Client: This site on a Pseudomonadota adenine methyltransferase combines greasy side chains, a strand edge and a loop bearing both charges. How does a minibinder satisfy all three?
The target: MSVHFSSQTDNWATPIEYFNNLSKLFNFTLDPCASASNAKAPKFFTVEQDGLAQCWETEGAVFLNPPYGRGISKWIAKAYQTALDGTPVVCLLPARTDTRWWRDYCSKGIVHFVSGRLKFGGAKYNAPFPCAIVIFANLDARAV
The starting binder: SILKEIMDQAEKLLNKYGVIVSMNISTRDEEIRKEAERAAEILAKILFFLLLTLYMETGSKKIVKEVEDIIREKLKKAGVEKQFLKVKRNLEAQ

In silico complex, binder last:
Amino acid sequence: MSVHFSSQTDNWATPIEYFNNLSKLFNFTLDPCASASNAKAPKFFTVEQDGLAQCWETEGAVFLNPPYGRGISKWIAKAYQTALDGTPVVCLLPARTDTRWWRDYCSKGIVHFVSGRLKFGGAKYNAPFPCAIVIFANLDARAV
Amino acid sequence: SILKEIMDQAEKLLNKYGVIVSMNISTRDEEIRKEAERAAEILAKILFFLLLTLYMETGSKKIVKEVEDIIREKLKKAGVEKQFLKVKRNLEAQ
Repeated sequence: MSVHFSSQTDNWATPIEYFNNLSKLFNFTLDPCASASNAKAPKFFTVEQDGLAQCWETEGAVFLNPPYGRGISKWIAKAYQTALDGTPVVCLLPARTDTRWWRDYCSKGIVHFVSGRLKFGGAKYNAPFPCAIVIFANLDARAV
Repeated sequence: SILKEIMDQAEKLLNKYGVIVSMNISTRDEEIRKEAERAAEILAKILFFLLLTLYMETGSKKIVKEVEDIIREKLKKAGVEKQFLKVKRNLEAQ
């Protein structure tokens, strides 16, 4: 199966219109799972730096598009805890509602299921799986 | 809590118009006013993201305004509409 659309094909799993709207509303100051070529915030951690080992506290919000493989639960758990500690985390995730990490963490956030399979303008392909925007934010006054 | 009631109303309205959303919160029994204002600003950012998504899904400024007006009425009764309007102004300045 071929999934290609633009010169940004490696970043295409992040729908540009959703990201632009989120970026206008949240000040993304950290992207813990990025490269210099695809970072969505001025501060980012690469694979070599290992974002899971880093502190995600930041003055704005975190944008997280983690690897979608077997270790995704570690990224989600850290995102949830970071939000409890006071830093909002906006995640782009596969909509795997049947997983333990969904039930343990995502169910406690604000979840928008992206309708249909997303295309950017001019793209020939949808994403290969359903996605969700999951926002972890501490809306509890006792969080400090 | 007042924020929970607002989130429940927003969830119902947005789902009615095709924005598939689940809004969840955990709160203490009592809430400090300053913390409620900070939480309301974050909630306002989330709500505007969902309103922009509603526009993407419907193409209708009329539907978006209807949902926004209902949400604003609830925010006004809860004493946190100013945080919503602050976010709106910041968004419009872009």

Consultant: It starts with its second helix against the hydrophobic patch and a short strand paired with the target's edge. Every structure and effect here is predicted, and none rests on measurement.

Client: Tell me if mutating the binder's isoleucine 32 to valine and isoleucine 46 to arginine compromises binding.

Consultant: Yes, severely, by prediction: no reliable pose emerges. Ile32 only grazes the target, while Ile46 nestles against target Ile110 and Ile135. Burying a charge there is the likelier problem, though neither mutation is isolated.

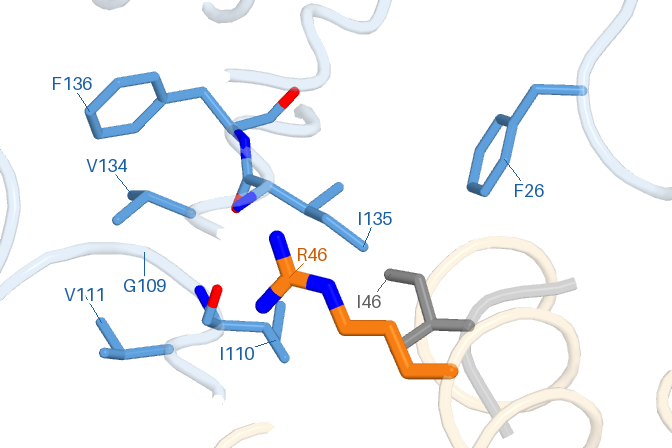
Isoleucine 46 to arginine near target Ile110 and Ile135, with the old side chain gray, the new orange and target residues blue. In every panel, a dashed line is a polar contact in that particular model; the text follows the consensus of the predictions, so the two can differ.

Client: After glutamate 30 to leucine, how well does it bind?

Consultant: Probably better, and this mutant becomes the parent, the design to beat. Neither loop residue holds a steady contact, so the effect may be indirect. Elsewhere, binder Met56 reaches target Ala13.

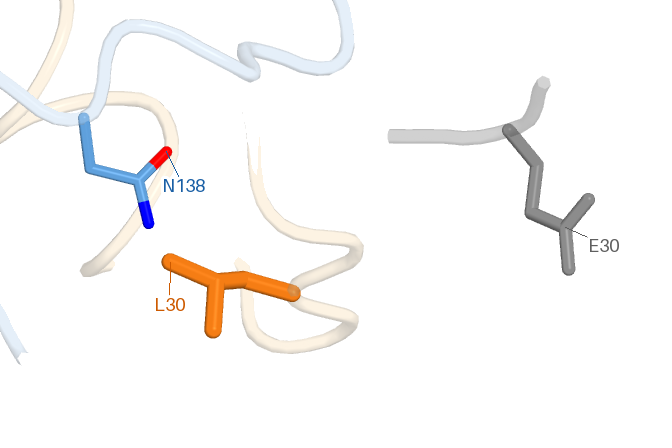
Glutamate 30 to leucine near target Asn138.

Client: Is it true that arginine 28 to lysine would leave binding unaffected?

Consultant: Essentially, in the model. Arginine only brushes target Asp140. Lysine forms a salt bridge with it but also approaches target Arg142, where repulsion may cancel the gain. The parent stays.

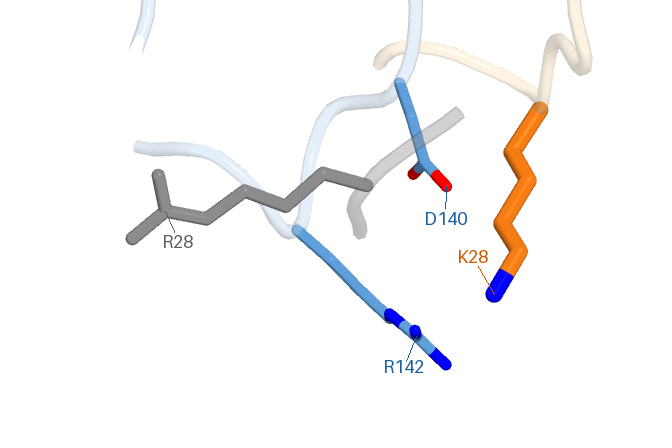
Arginine 28 to lysine beside target Asp140 and Arg142.

Client: Does aspartate 29 to lysine compromise binding?

Consultant: Yes, predicted binding falls sharply. Aspartate has no steady partner and lysine just skims target Asp140, but binder Ile20 loses its backbone bond and packing with target Phe113. The damage seems indirect.

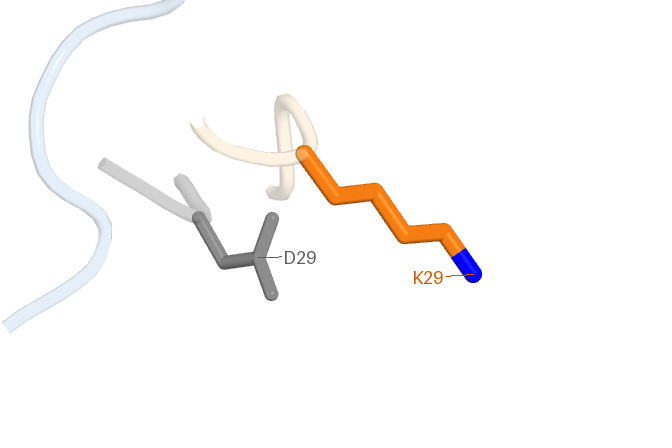
Aspartate 29 to lysine, with no target residue close enough to draw.

Client: How well does it bind after arginine 38 to glutamate?

Consultant: Probably far less well. This second-helix position trades light contact with target Gly86 and Asn138 for light contact with Arg142 and Ala143. The binder shifts, with Ile20 leaving target Phe113 and Ile46 leaving target Ile135.

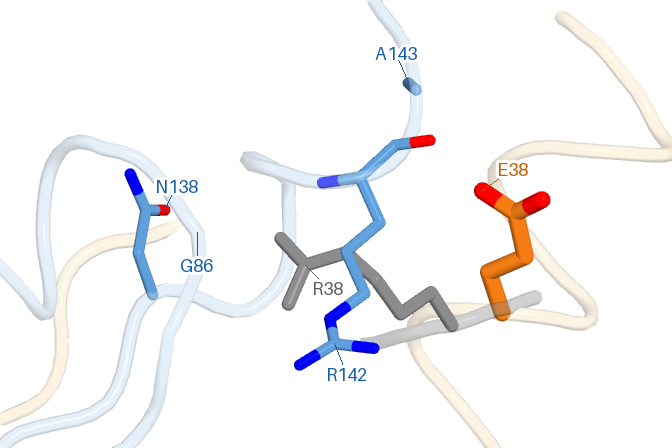
Arginine 38 to glutamate among target Gly86, Asn138, Arg142 and Ala143.

Client: Would leucine 52 to lysine leave binding unaffected?

Consultant: No, it is expected to drop. Both side chains rest against target Asn21, but binder Thr53 loses target Tyr18. A charge may sit poorly at this rim of the hydrophobic face.

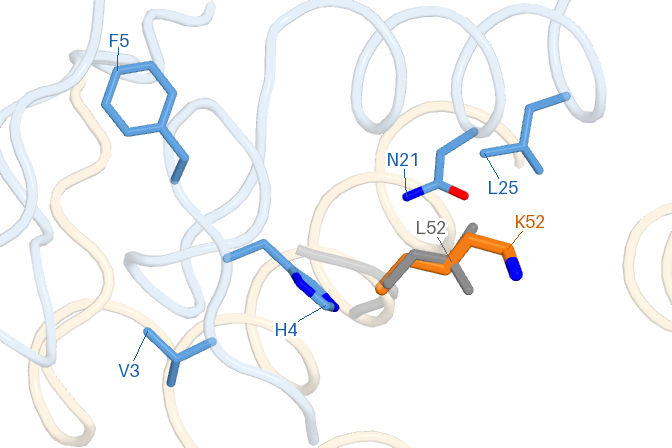
Leucine 52 to lysine near target Asn21 and Leu25.

Client: Tell me if arginine 28 to glycine with leucine 30 to arginine compromises binding.

Consultant: No, predicted binding is intact, though no better, so the parent stays. Gly28 still grazes target Asp140, and Arg30 brushes target Arg142 and Val144. Arg28 looks dispensable, unless the new arginine compensates.

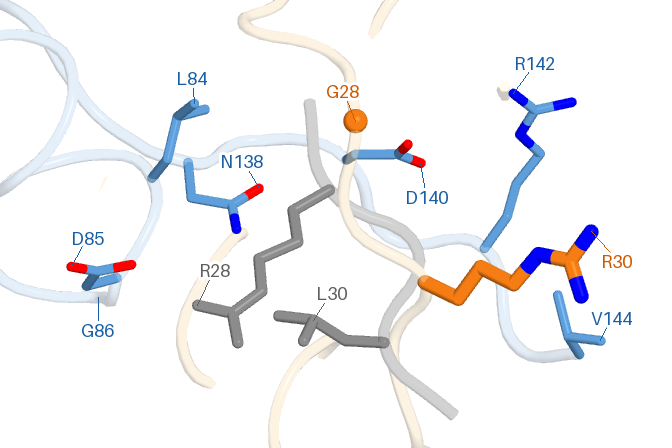
Arginine 28 to glycine and leucine 30 to arginine near target Asp140, Arg142 and Val144.

Client: How does it bind after arginine 28 to glutamine?

Consultant: Probably less well. Glutamine turns a glancing contact with target Asp140 into a hydrogen bond, but binder Asn24 loses its bond to target Ser107's backbone. A local gain may cost contacts nearby.

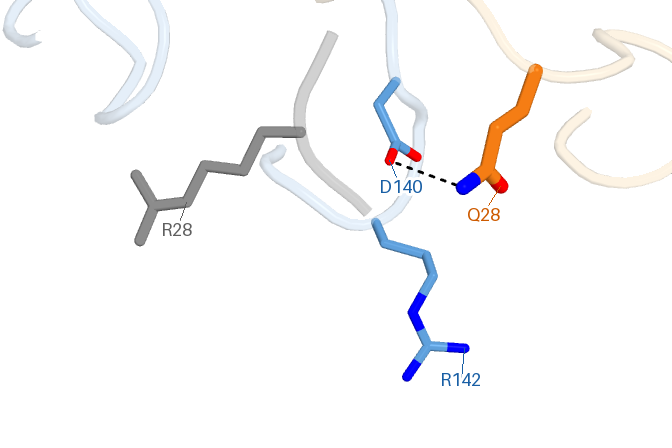
Arginine 28 to glutamine beside target Asp140 and Arg142.

Client: Would leucine 30 to glutamate with lysine 45 to methionine leave binding unaffected?

Consultant: No, the model predicts a large drop. The restored Glu30 lies near target Asp140, a like charge. Lys45 covers target Leu25 and Phe26, whereas methionine keeps only Phe26. Binder Ile20 also loses target His112 and Phe113. Either mutation could be responsible.

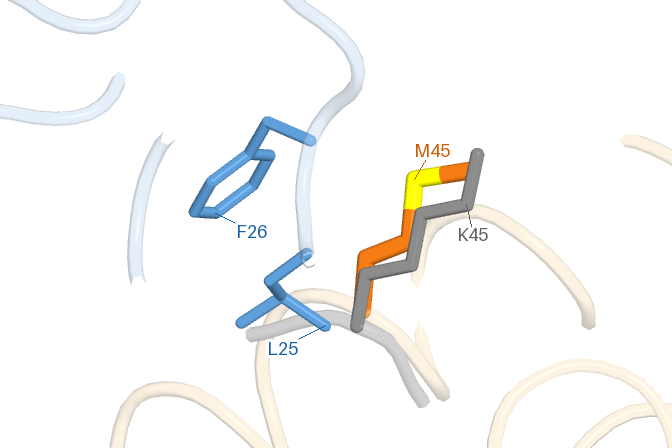
Lysine 45 to methionine beside target Leu25 and Phe26.

Client: Tell me if phenylalanine 48 to arginine with leucine 52 to glutamate compromises binding.

Consultant: Yes, it is predicted to weaken. Arg48 keeps phenylalanine's contact with target Leu25, while Glu52 scarcely reaches target Asn21, which leucine leans on. That fits a dislike of charge at 52, though Arg48 may contribute.

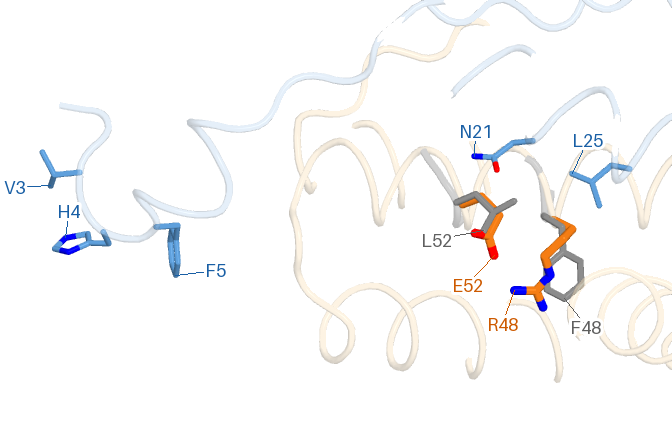
Phenylalanine 48 to arginine and leucine 52 to glutamate near target Asn21 and Leu25.

Client: After arginine 28 to phenylalanine, how well does it bind?

Consultant: Probably about as well, so the parent stays. The ring lies against target Asp140 and Arg142, more contact than arginine makes, for no evident benefit. Positive charge seems optional here.

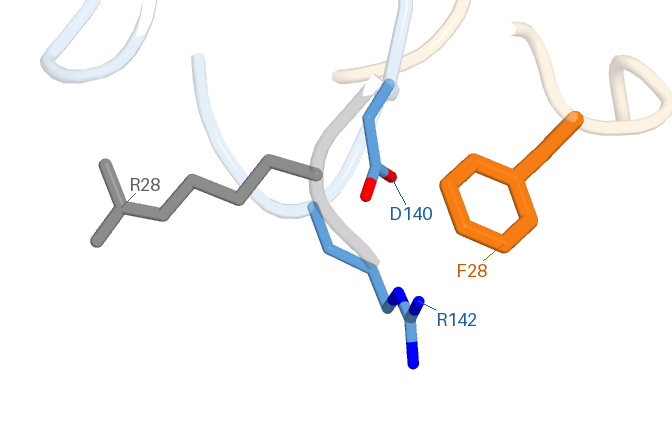
Arginine 28 to phenylalanine beside target Asp140 and Arg142.

Client: Is it true that serine 26 to proline would leave binding unaffected?

Consultant: No, predicted binding rises, making this the new parent. Serine only skims target Leu139 and Asp140, whereas proline's backbone hydrogen-bonds to that of Leu139. Binder Leu3 also gains target Leu139, and binder Ile25 gains target Ala137. Proline's ring plausibly holds the loop in a fitting shape.

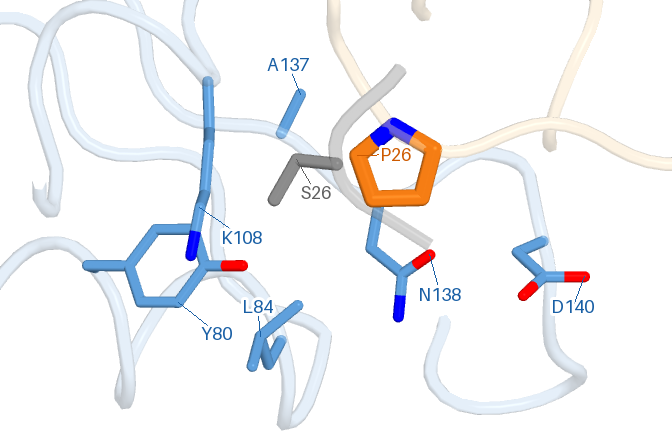
Serine 26 to proline near target Ala137, Asn138 and Asp140.

Client: On this parent, does aspartate 29 to lysine compromise binding?

Consultant: Yes, the prediction is weaker. Neither residue has a steady target partner, so contacts don't explain it. Aspartate may support the binder's own loop.

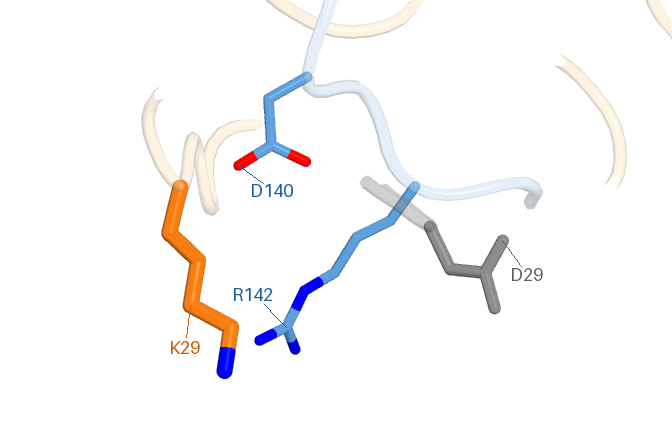
Aspartate 29 to lysine near target Asp140 and Arg142.

Client: How well does it bind after isoleucine 20 to aspartate?

Consultant: Probably far less well. Just before the binder's strand, aspartate still touches target Phe113 and bonds to His112, but loses the backbone pairing with Phe113. The pose moves, and binder Phe49 leaves target Tyr18. The strand's end may have loosened.

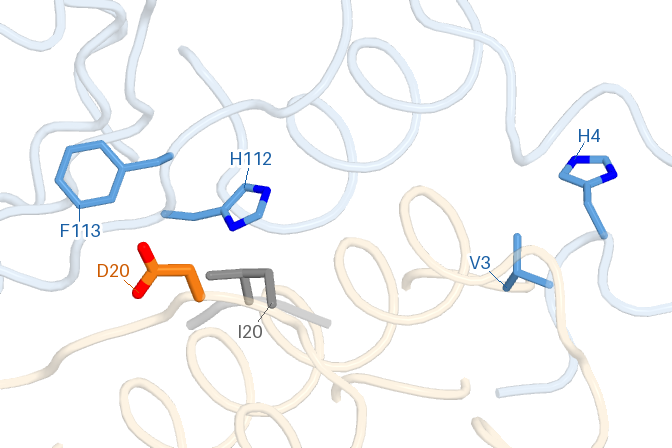
Isoleucine 20 to aspartate beside target His112 and Phe113.

Client: Would arginine 38 to glutamate leave this parent's binding unaffected?

Consultant: No, a steep fall is predicted. Arginine lies against target Val144, while glutamate finds no steady partner. Again the binder shifts and Ile20 loses target Phe113, suggesting that arginine helps seat the helix.

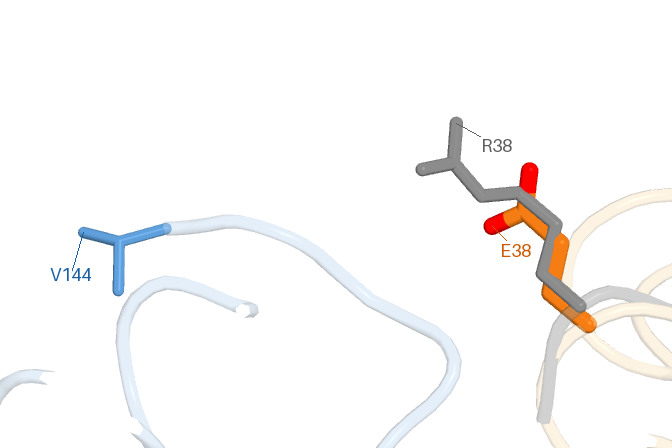
Arginine 38 to glutamate near target Val144.

Client: Tell me if isoleucine 20 to aspartate with serine 22 to asparagine compromises binding.

Consultant: No, modelled binding matches the parent, which stays. Asp20 keeps all of isoleucine's contacts, and Asn22 pairs with target Val111's backbone as serine does. Asparagine seems to offset aspartate's cost, though the contacts don't show how.

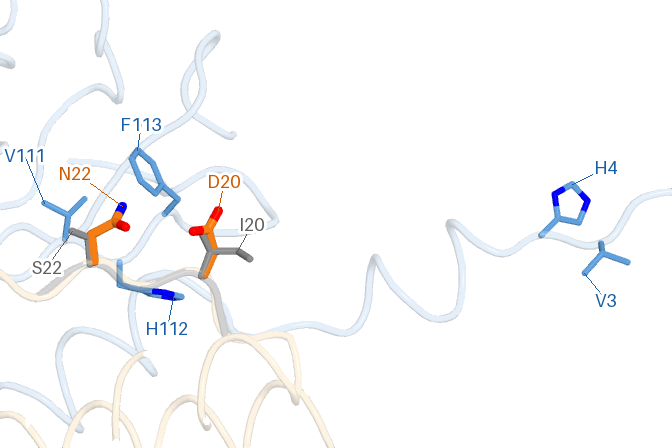
Isoleucine 20 to aspartate and serine 22 to asparagine along target Val111, His112 and Phe113.

Client: After valine 21 to glutamine and isoleucine 25 to valine, how well does it bind?

Consultant: Probably about as well, in a shifted pose, and neither is kept. Binder position 21 moves from grazing the target's strand to grazing Leu139. Val25 loses isoleucine's contacts with target Gly109, Ile110, Ala137 and Leu139. New contacts, including binder Gln9 bonding to target Val111, may compensate.

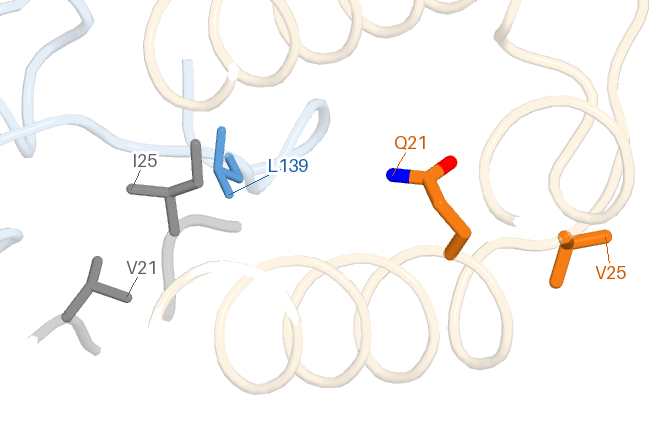
Valine 21 to glutamine and isoleucine 25 to valine near target Leu139.

Client: Is it true that alanine 39 to isoleucine would leave binding unaffected?

Consultant: No, it is expected to drop. Both residues touch target Leu139, but binder Leu3 loses its contact there. The bulkier side chain probably crowds that pocket.

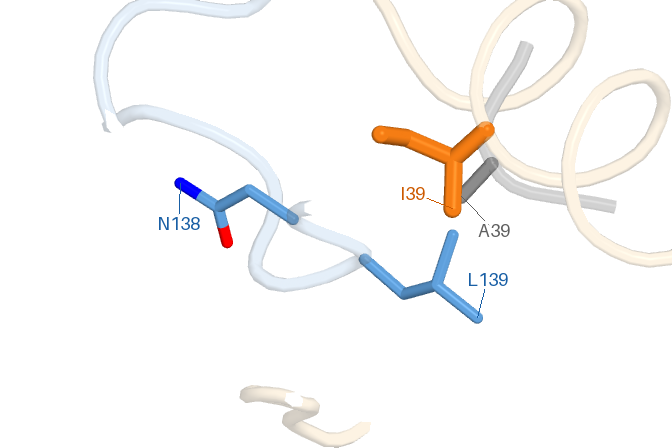
Alanine 39 to isoleucine beside target Asn138 and Leu139.

Client: Tell me if isoleucine 20 to aspartate with methionine 56 to glutamine compromises binding.

Consultant: It doesn't; predicted binding strengthens, and both are kept. Asp20 retains the contacts with target His112 and Phe113. Gln56 trades methionine's packing on target Glu17 and Tyr18 for a hydrogen bond to Asn21, which binder Phe49 now touches too. Since Asp20 alone does badly, Gln56 makes the difference here, though its effect alone is unknown.

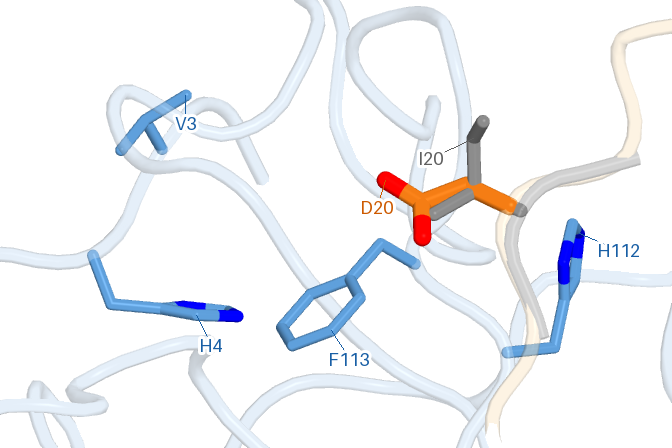
Isoleucine 20 to aspartate near target His112 and Phe113.

Client: Which design is best overall?

Consultant: That last mutant, carrying Asp20, Pro26, Leu30 and Gln56. Its modelled interface is confident, and it is predicted to bind far better than the start.
Its sequence: SILKEIMDQAEKLLNKYGVDVSMNIPTRDLEIRKEAERAAEILAKILFFLLLTLYQETGSKKIVKEVEDIIREKLKKAGVEKQFLKVKRNLEAQ

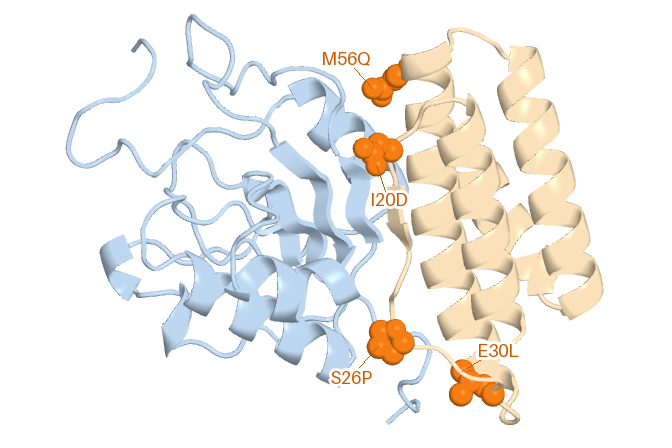
The final complex, target pale blue and binder pale orange, with side chains that differ from the start as orange spheres.

Client: So what does this target want?

Consultant: The predictions favor a hydrophobic helix face, with binder Ile46 against target Ile110 and Ile135, Phe49 against target Tyr18, Leu22 and Ile133, and Phe48 and Lys45 over target Leu25. At its rim, they favor leucine at 52 and, alongside Asp20, a glutamine at 56 bonding to target Asn21.

They also favor backbone pairing from binder positions 20, 22 and 24 to target Phe113, Val111 and Gly109. Target Leu139 is best enclosed by nonpolar side chains, including a small Ala39, with Pro26 bonding to its backbone. Leucine beats glutamate at 30, while 28 accepts lysine or phenylalanine but fares worse with glutamine.

They disfavor reversing the charge of Asp29 or Arg38, adding bulk at 39, introducing Asp20 alone, and probably placing charge at 46 or 52.